# Fitting a nanobody to an antibiotic biosynthesis monooxygenase

How can a binder cover greasy side chains without stranding the polar groups between them? This site on an antibiotic biosynthesis monooxygenase from Alphaproteobacteria mixes leucine, valine, proline and tyrosine with charged residues and exposed backbone. Burying the nonpolar groups pays, while polar groups that lose water need new partners.

Target sequence: MSKHALFLHHRTKPGARDAVQQVWQKHMQPAIEANEGHEVYVYSFGIGPDTICAFQVYGSAEDANAFLKIPAYLAYELEVAPLLDGPPHVEVLRPQWIKGKSFAQPGPVKL

Starting nanobody (VHH): QVQLVESGGGLVQAGGSLKVSCAASGRTSDILSTAWFRQAPGKEREFVSGILARISLHYADSVKGRFTISRDNTKNTVSLQMDSLKPEDTAVYYCAAVDEVVMDISGPESFDYWGQGTQVTVSS

Computed backbone of the complex, before any changes:
Amino acid sequence: MSKHALFLHHRTKPGARDAVQQVWQKHMQPAIEANEGHEVYVYSFGIGPDTICAFQVYGSAEDANAFLKIPAYLAYELEVAPLLDGPPHVEVLRPQWIKGKSFAQPGPVKL
Amino acid sequence: QVQLVESGGGLVQAGGSLKVSCAASGRTSDILSTAWFRQAPGKEREFVSGILARISLHYADSVKGRFTISRDNTKNTVSLQMDSLKPEDTAVYYCAAVDEVVMDISGPESFDYWGQGTQVTVSS
Repeated sequence: MSKHALFLHHRTKPGARDAVQQVWQKHMQPAIEANEGHEVYVYSFGIGPDTICAFQVYGSAEDANAFLKIPAYLAYELEVAPLLDGPPHVEVLRPQWIKGKSFAQPGPVKL
Repeated sequence: QVQLVESGGGLVQAGGSLKVSCAASGRTSDILSTAWFRQAPGKEREFVSGILARISLHYADSVKGRFTISRDNTKNTVSLQMDSLKPEDTAVYYCAAVDEVVMDISGPESFDYWGQGTQVTVSS
């Protein structure tokens, strides 16, 4: 059974990147934390002010398909759309090699 | 089971426009990938455009900038707006769908459900 990865690239409307992250924190972060099907999730801001990338690894294609159908994902999709500059780009990937360590979460962001 | 029905084909002069539509019925809520393919006489079926994971739009190089794919969630319809048509766009256009985020949206083998096709003919 091959691991299944998705790479998502979002362009946000000018000034909307923090709002997009807040919508993601509301719906996606709790669902991802609870989802046994996710093996890796990296949520990143791009160097420019209006880009977000999400890289995710699932244990299988079935795990990825199932996650895209849950209520939290559908709620996220609906709420985030008006904050984006066009539809996100999605690439499907088959990981060939993975190296990882235990990761500390980034510290809380203060003013 | 999902049924797909294409519509909107016809005859148009080069430089003209046409819109083809794919209406889905049955258990459509699980569909995660949709695509348009086309087949000219004597040629293999080739990818035109698709929607991956309900949101990501993909186009073959030969149609980028001329064709626009869109989805109407309320009508379970995927449409392909075809502008600046050329005689080489003449083909039967097929709608395809599947309940997976497919590895290869350009591959016909990735799709489980197919429509019967609609003819698009572009005259010189």

Every structure and binding outcome here comes from computation, and none from measurement. Residues are numbered sequentially along each chain, not by an antibody scheme. Each mutant is built from and compared with the working design, the best nanobody so far.

## L52S

Is L52S expected to improve, impair or maintain binding?

Result: It likely impairs binding severely. Leu52 in the binder's CDR2 rests against target Val90 and Val92, and with serine the model finds no reliable binding arrangement. A small hydroxyl side chain is probably poor cover for these valines. Leu52 stays.

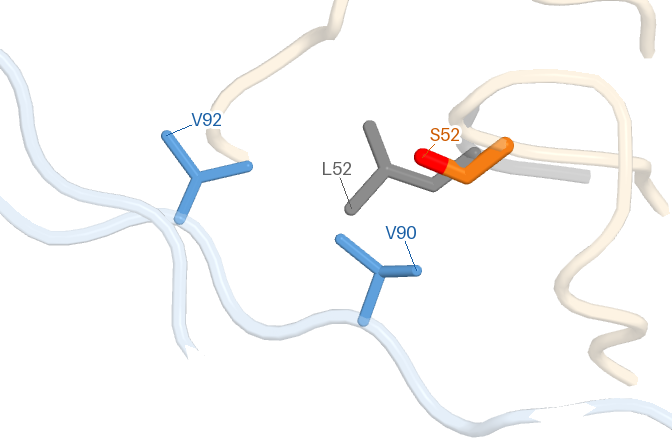
L52S beside target Val90 and Val92, with the old side chain gray, the new one orange and target residues blue. These views use one predicted model apiece and draw its polar contacts as dashes; the discussion ignores those that don't recur across predictions.

## S56T

Does S56T hurt binding?

Result: Yes, it is predicted to hurt. Ser56 in CDR2 lies against target His89 and Val90 and hydrogen-bonds to the Val90 backbone. Threonine keeps that bond and adds one to the target's Pro88 backbone, but loses the packing against Val90. Its extra methyl may fit awkwardly along the strand. Ser56 stays.

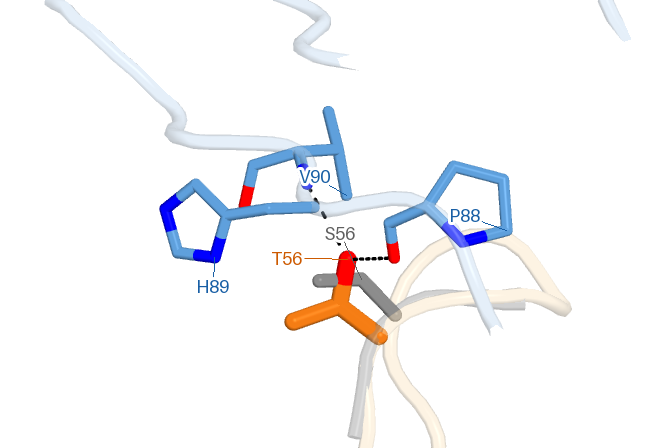
S56T with target Pro88, His89 and Val90.

## S56R

Would S56R compromise the binder's hold on the target?

Result: Yes, likely by a wide margin. Serine's close fit to the target strand gives way to a complex that cannot be modelled with confidence. Arginine is plausibly too long for a position so near the target backbone, and it is dropped.

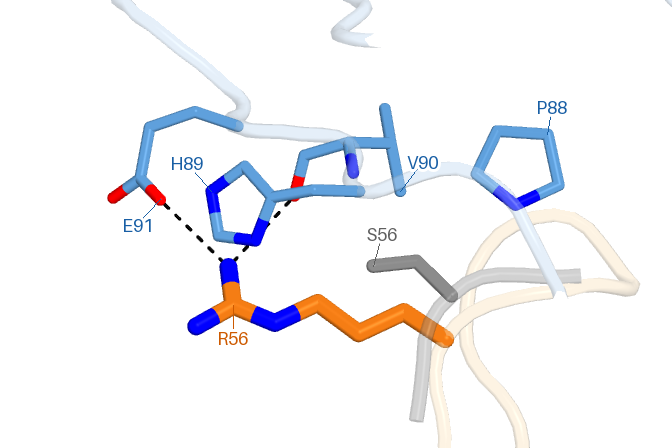
S56R with target Pro88, His89, Val90 and Glu91.

## I55W + S110N

Hypothetically, would I55W + S110N make binding worse or better?

Result: Better, by prediction. Ile55 in CDR2 touches target Glu77, Pro88 and Val90. Tryptophan spreads across target Glu77, Val80, Leu84, Pro87 and Pro88 and hydrogen-bonds to Tyr73 and Glu77. Binder Ser56 gains a hydrogen bond to target His89, while binder Leu52 and Val101 ease away from target Val90 and Leu68, respectively.

A broad indole ring with a polar NH seems suited to this mixed surface. Position 110 in CDR3 makes no lasting contact as either residue, but neither substitution is tested alone, so the gain belongs to the pair. Both enter the working design.

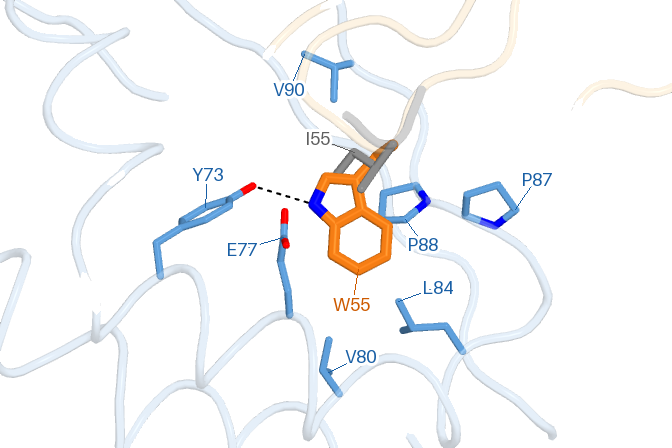
I55W among target Tyr73, Glu77, Val80, Leu84, Pro87, Pro88 and Val90.

## L57T

Is L57T worth making?

Result: Probably not; binding is predicted to fall. Leu57 in CDR2 leans on Pro87 in a target loop, whereas threonine keeps no consistent contact. The shorter, more polar side chain probably cannot cover the proline ring. Leu57 stays.

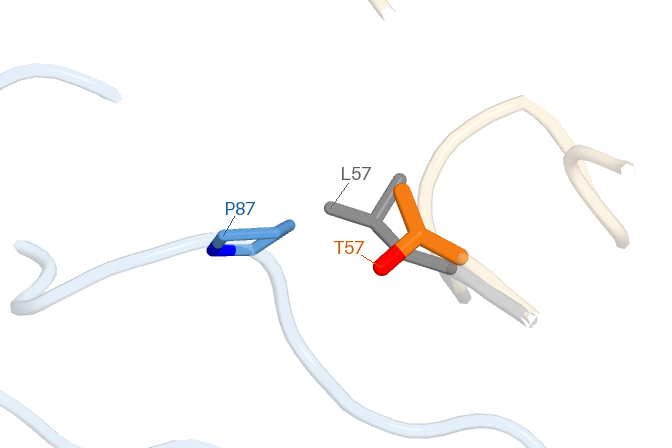
L57T with target Pro87.

## L32F + S56D

Should L32F + S56D improve, impair or maintain binding?

Result: It likely impairs binding greatly. Leu32 in CDR1 sits against target Asn65, Leu68 and Lys69, and binder Ser56 hydrogen-bonds to target His89 and Val90. The mutant has no dependable placement. A bulkier ring by the helix or a carboxylate by the strand could be responsible, and this pair cannot separate them. Neither is kept.

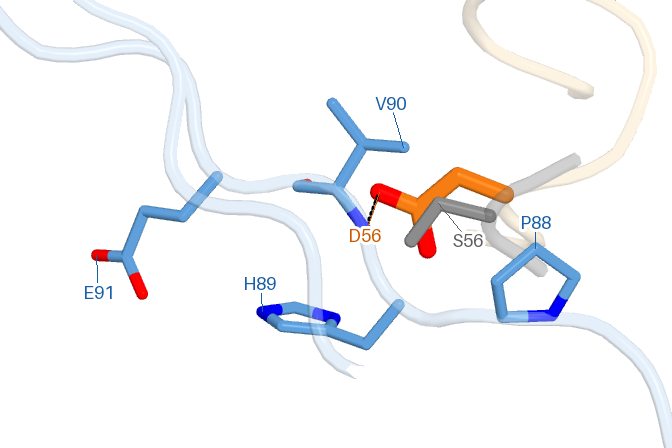
S56D with target Pro88, His89, Val90 and Glu91.

## V98T

Does V98T hurt binding?

Result: No, predicted binding is essentially unchanged. Neither valine nor the similarly shaped threonine stays in contact with the target from this CDR3 position, so the added hydroxyl probably has little to disturb. The working design keeps Val98.

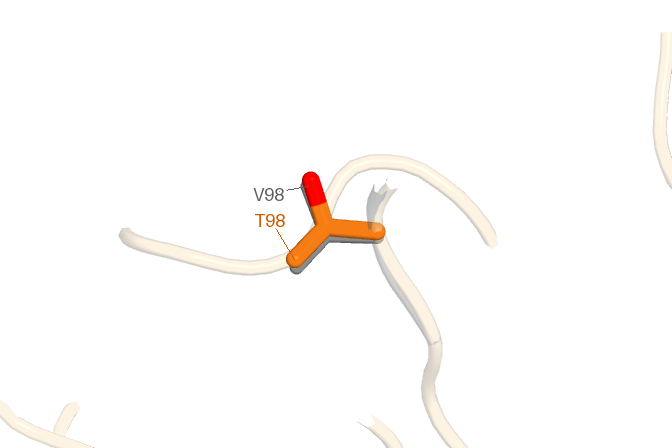
V98T, with no target residue near enough to draw.

## L32F

Would L32F alone compromise the binder's hold?

Result: Yes, likely severely. Leucine's contacts with target Asn65, Leu68 and Lys69 are replaced by no credible docking at all, perhaps because the larger, rigid ring cannot settle against the helix. L32F is enough to explain the failure of L32F + S56D, leaving the effect of S56D unknown. Leu32 stays.

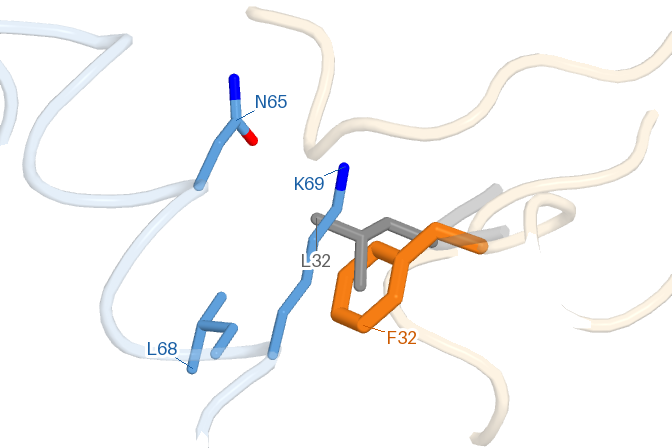
L32F with target Asn65, Leu68 and Lys69.

## R54G

Would R54G make this a worse binder or a better one?

Result: Much worse, in the model. Arg54 in CDR2 hydrogen-bonds to the backbone of target Leu68, while glycine only grazes target Glu77. Binder Trp55 also loses target Pro87, although binder Val101 regains target Leu68. Glycine removes a long hydrogen-bond donor and may loosen the loop. Arg54 stays.

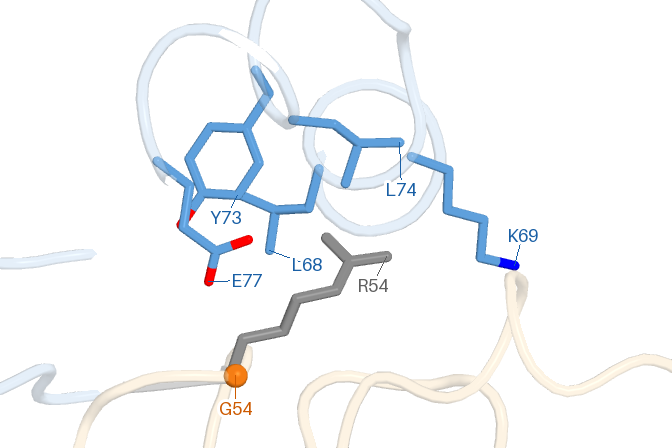
R54G with target Leu68, Lys69, Tyr73, Leu74 and Glu77.

## G107P

Is G107P worth a try?

Result: Probably, yes. A gain in binding is predicted. Position 107 in CDR3 has no persistent target contact before or after. Elsewhere, binder Arg54, Trp55 and Val101 gain contact with target Tyr73, Val90 and Val92, respectively, and Trp55 loses target Leu84. Proline restricts the backbone and may steady CDR3 in a useful shape. Pro107 is carried forward.

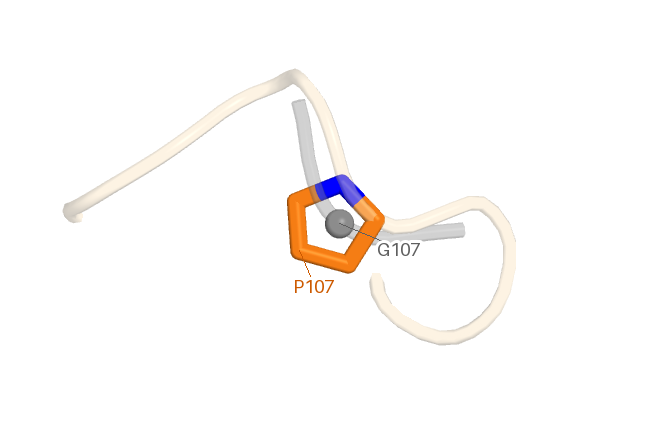
G107P, with no target residue close enough to show.

## V102I

Is V102I expected to improve, impair or maintain binding?

Result: It likely improves binding. Either residue at this CDR3 position only brushes target Val92. Its neighbor Val101, however, now nestles against target Ala64 and Asn65, while binder Leu52 loses its packing against target Val92. The extra carbon may act indirectly by adjusting how the loop sits. Ile102 joins the working design.

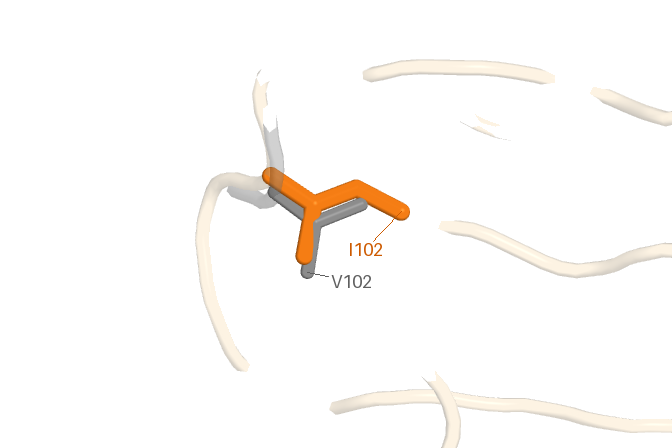
V102I, with no target residue near enough to draw.

## V101Y + I102V

Does V101Y + I102V hurt binding?

Result: Yes, a large loss is predicted. Binder Val101 touches target Ala64, Asn65 and Val92, and its backbone hydrogen-bonds to Asn65. The mutant cannot be placed reliably. Since I102V merely restores the previous working design, which does dock, the collapse points to tyrosine, probably too large to fit between helix and strand. Neither substitution is kept.

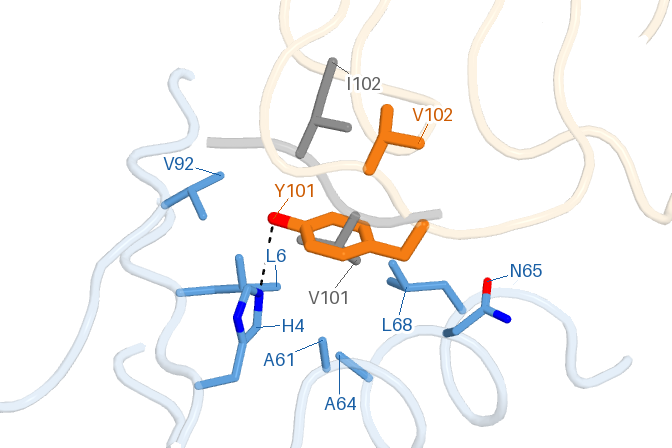
V101Y + I102V with target residues including Ala64, Asn65, Leu68 and Val92.

## A53R

Would A53R compromise the binder's grip?

Result: Yes, likely to a large degree. Ala53 in CDR2 sets its methyl against target Val90, and with arginine no convincing complex emerges. This close, nonpolar contact probably has little room for a long charged chain. Ala53 stays.

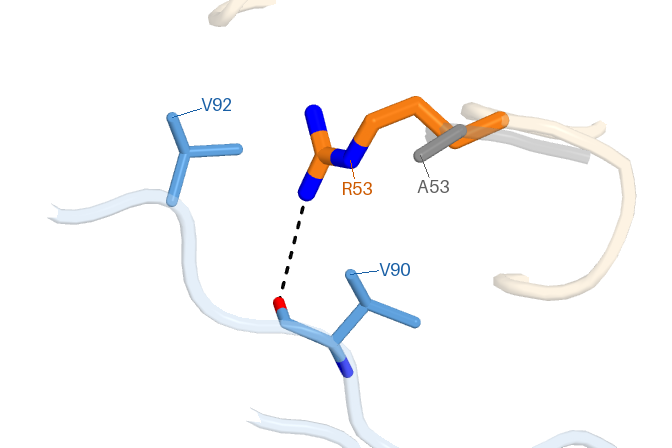
A53R with target Val90 and Val92.

## A53P

Hypothetically, would A53P make binding worse or better?

Result: Far worse, by prediction. Alanine meets target Val90, but the proline mutant has no trustworthy bound arrangement. Although compact and nonpolar, proline removes a backbone NH and constrains the chain, which may distort CDR2. It is discarded.

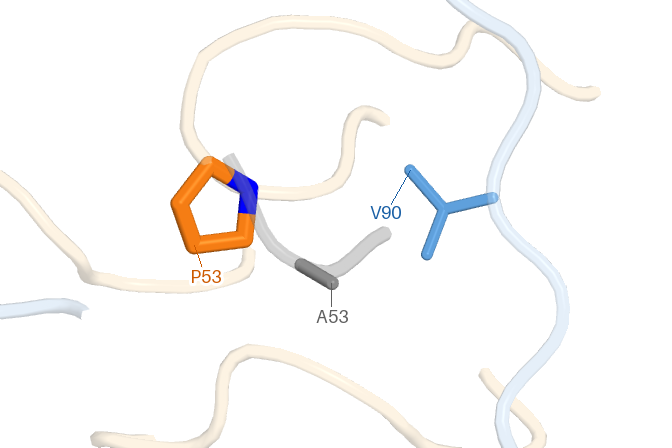
A53P laid onto the earlier design's pose, beside target Val90.

## L52W + M103V

Is L52W + M103V worth making?

Result: Probably not; binding is predicted to fall sharply. Binder Leu52 by now only skims target Val90, and tryptophan reaches Val92. Met103 in CDR3 lies along target Val92, Leu93 and Arg94, whereas valine scarcely reaches Arg94. Binder Arg54 and Ser56 lose target Tyr73 and His89, respectively, though binder Trp55 regains target Leu84. Lost reach at 103, added bulk at 52 or both may be responsible. Neither is kept.

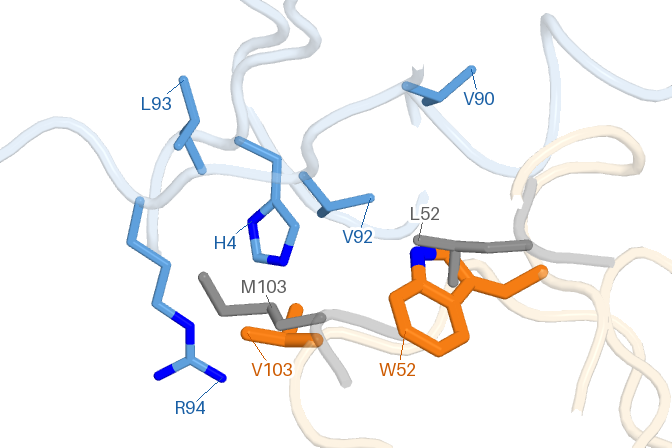
L52W + M103V with target His4, Val90, Val92, Leu93 and Arg94.

## S56G

Should S56G improve, impair or maintain binding?

Result: It likely impairs binding greatly. Binder Ser56 hydrogen-bonds to target His89 and the Val90 backbone, while glycine makes only glancing contact with Pro88 and Val90. Binder Ala53 loses target Val90, and Trp55 trades target Pro87 for His10 and Leu84. Binder Leu52 regains target Val92. Serine probably helps align CDR2 along the strand, and it stays.

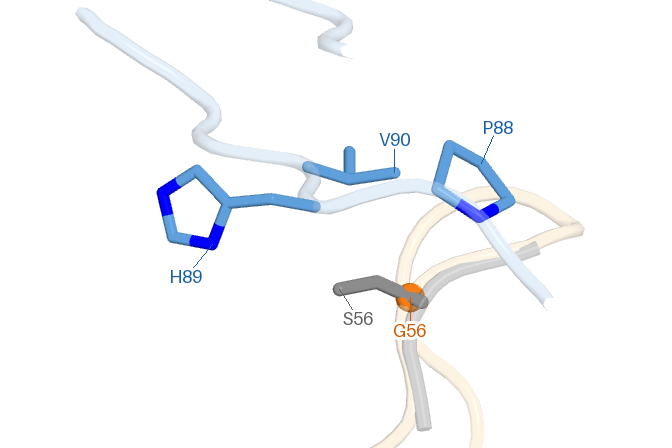
S56G with target Pro88, His89 and Val90.

## D99E

Does D99E hurt binding?

Result: No, computed binding is about the same. Asp99 in CDR3 hydrogen-bonds to target Lys69 through its own backbone, and glutamate does likewise. A backbone bond is plausibly indifferent to one more side-chain carbon. Asp99 is retained.

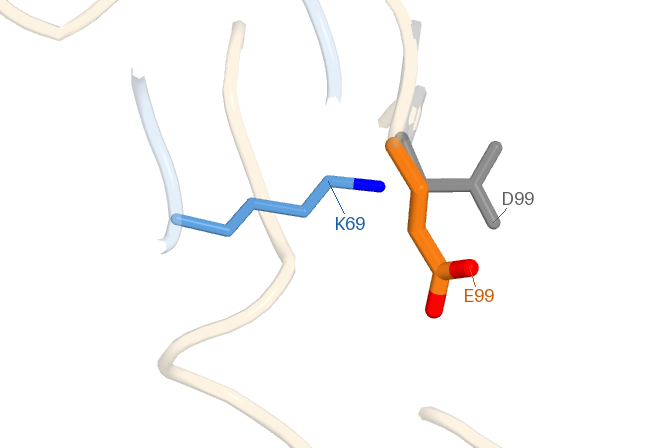
D99E with target Lys69.

## L32R

Would L32R compromise the binder's hold?

Result: Yes, likely severely. Binder Leu32 fits against target Asn65, Leu68 and Lys69, but the arginine mutant finds no well-defined position. Repulsion from Lys69 may contribute, although the failure of neutral phenylalanine suggests that size and shape matter too. Leu32 stays.

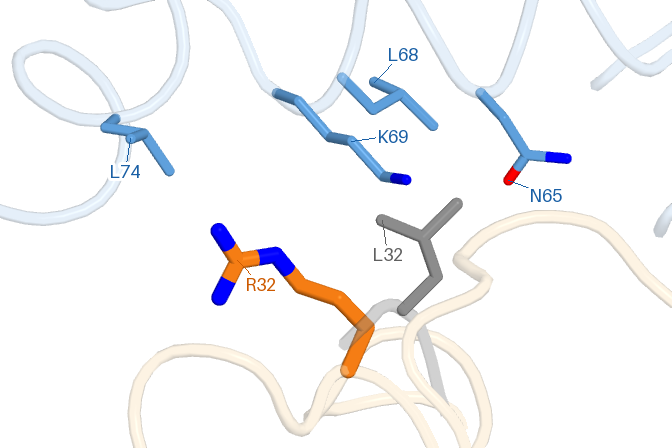
L32R with target Asn65, Leu68, Lys69 and Leu74.

## A53F

Would A53F make this a worse binder or a better one?

Result: Much worse, in the model. Replacing the methyl that meets target Val90 with an aromatic side chain leaves no reliable complex. Together with the arginine result, this suggests a shortage of space regardless of polarity. Ala53 stays.

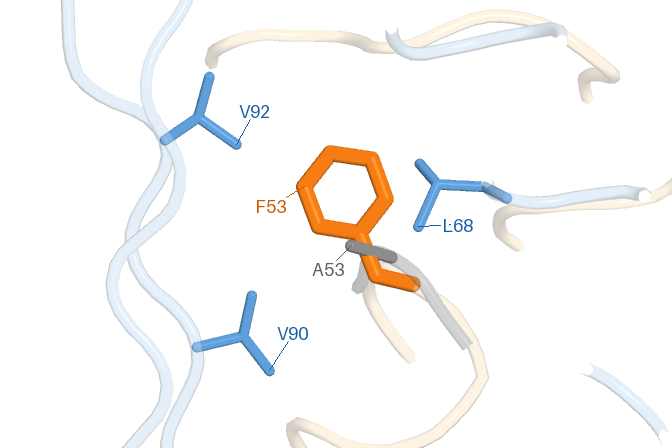
A53F with target Leu68, Val90 and Val92.

## The final design

The best design carries I55W + V102I + G107P + S110N. It is predicted to bind far better than the starting nanobody, through a confidently modelled interface.

Final sequence: QVQLVESGGGLVQAGGSLKVSCAASGRTSDILSTAWFRQAPGKEREFVSGILARWSLHYADSVKGRFTISRDNTKNTVSLQMDSLKPEDTAVYYCAAVDEVIMDISPPENFDYWGQGTQVTVSS

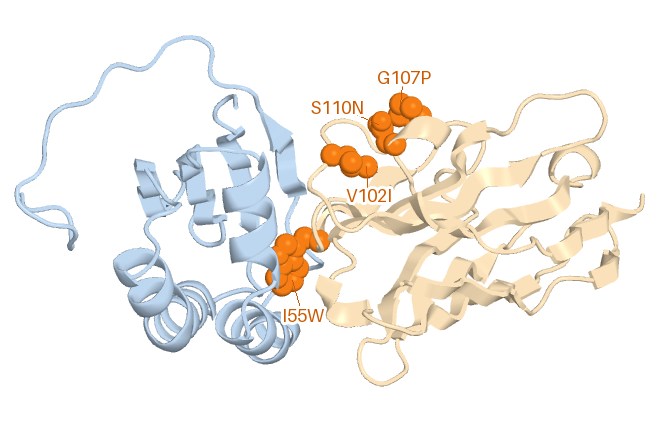
The whole final complex, with the target pale blue, the binder pale orange and side chains that differ from the start as orange spheres.

## What this target wants from a binder

Along the target's strand and adjoining loop, the predictions favor a closely fitted CDR2. That means small Ala53 against target Val90, hydrogen-bonding Ser56 at His89 and the Val90 backbone, and nonpolar Leu57 on Pro87. Binder Trp55, introduced together with Asn110, spans from target Tyr73 to Val90. Binder Arg54 and framework Arg71 form salt bridges with target Glu77.

Elsewhere, the predictions favor moderately sized nonpolar side chains: binder Leu32 at target Asn65, Leu68 and Lys69, Val101 between target Ala64 and Val92, and Met103 along target Val92 to Arg94. Binder Ile102 and Pro107 appear to help indirectly, while conservative substitutions at 98 and 99 make little difference.

In the binder, the predictions argue against large side chains at 32, 53 and 101, proline at 53, glycine at 54, and small polar replacements for Leu52 or Leu57. At 56, they favor serine over both smaller and larger residues.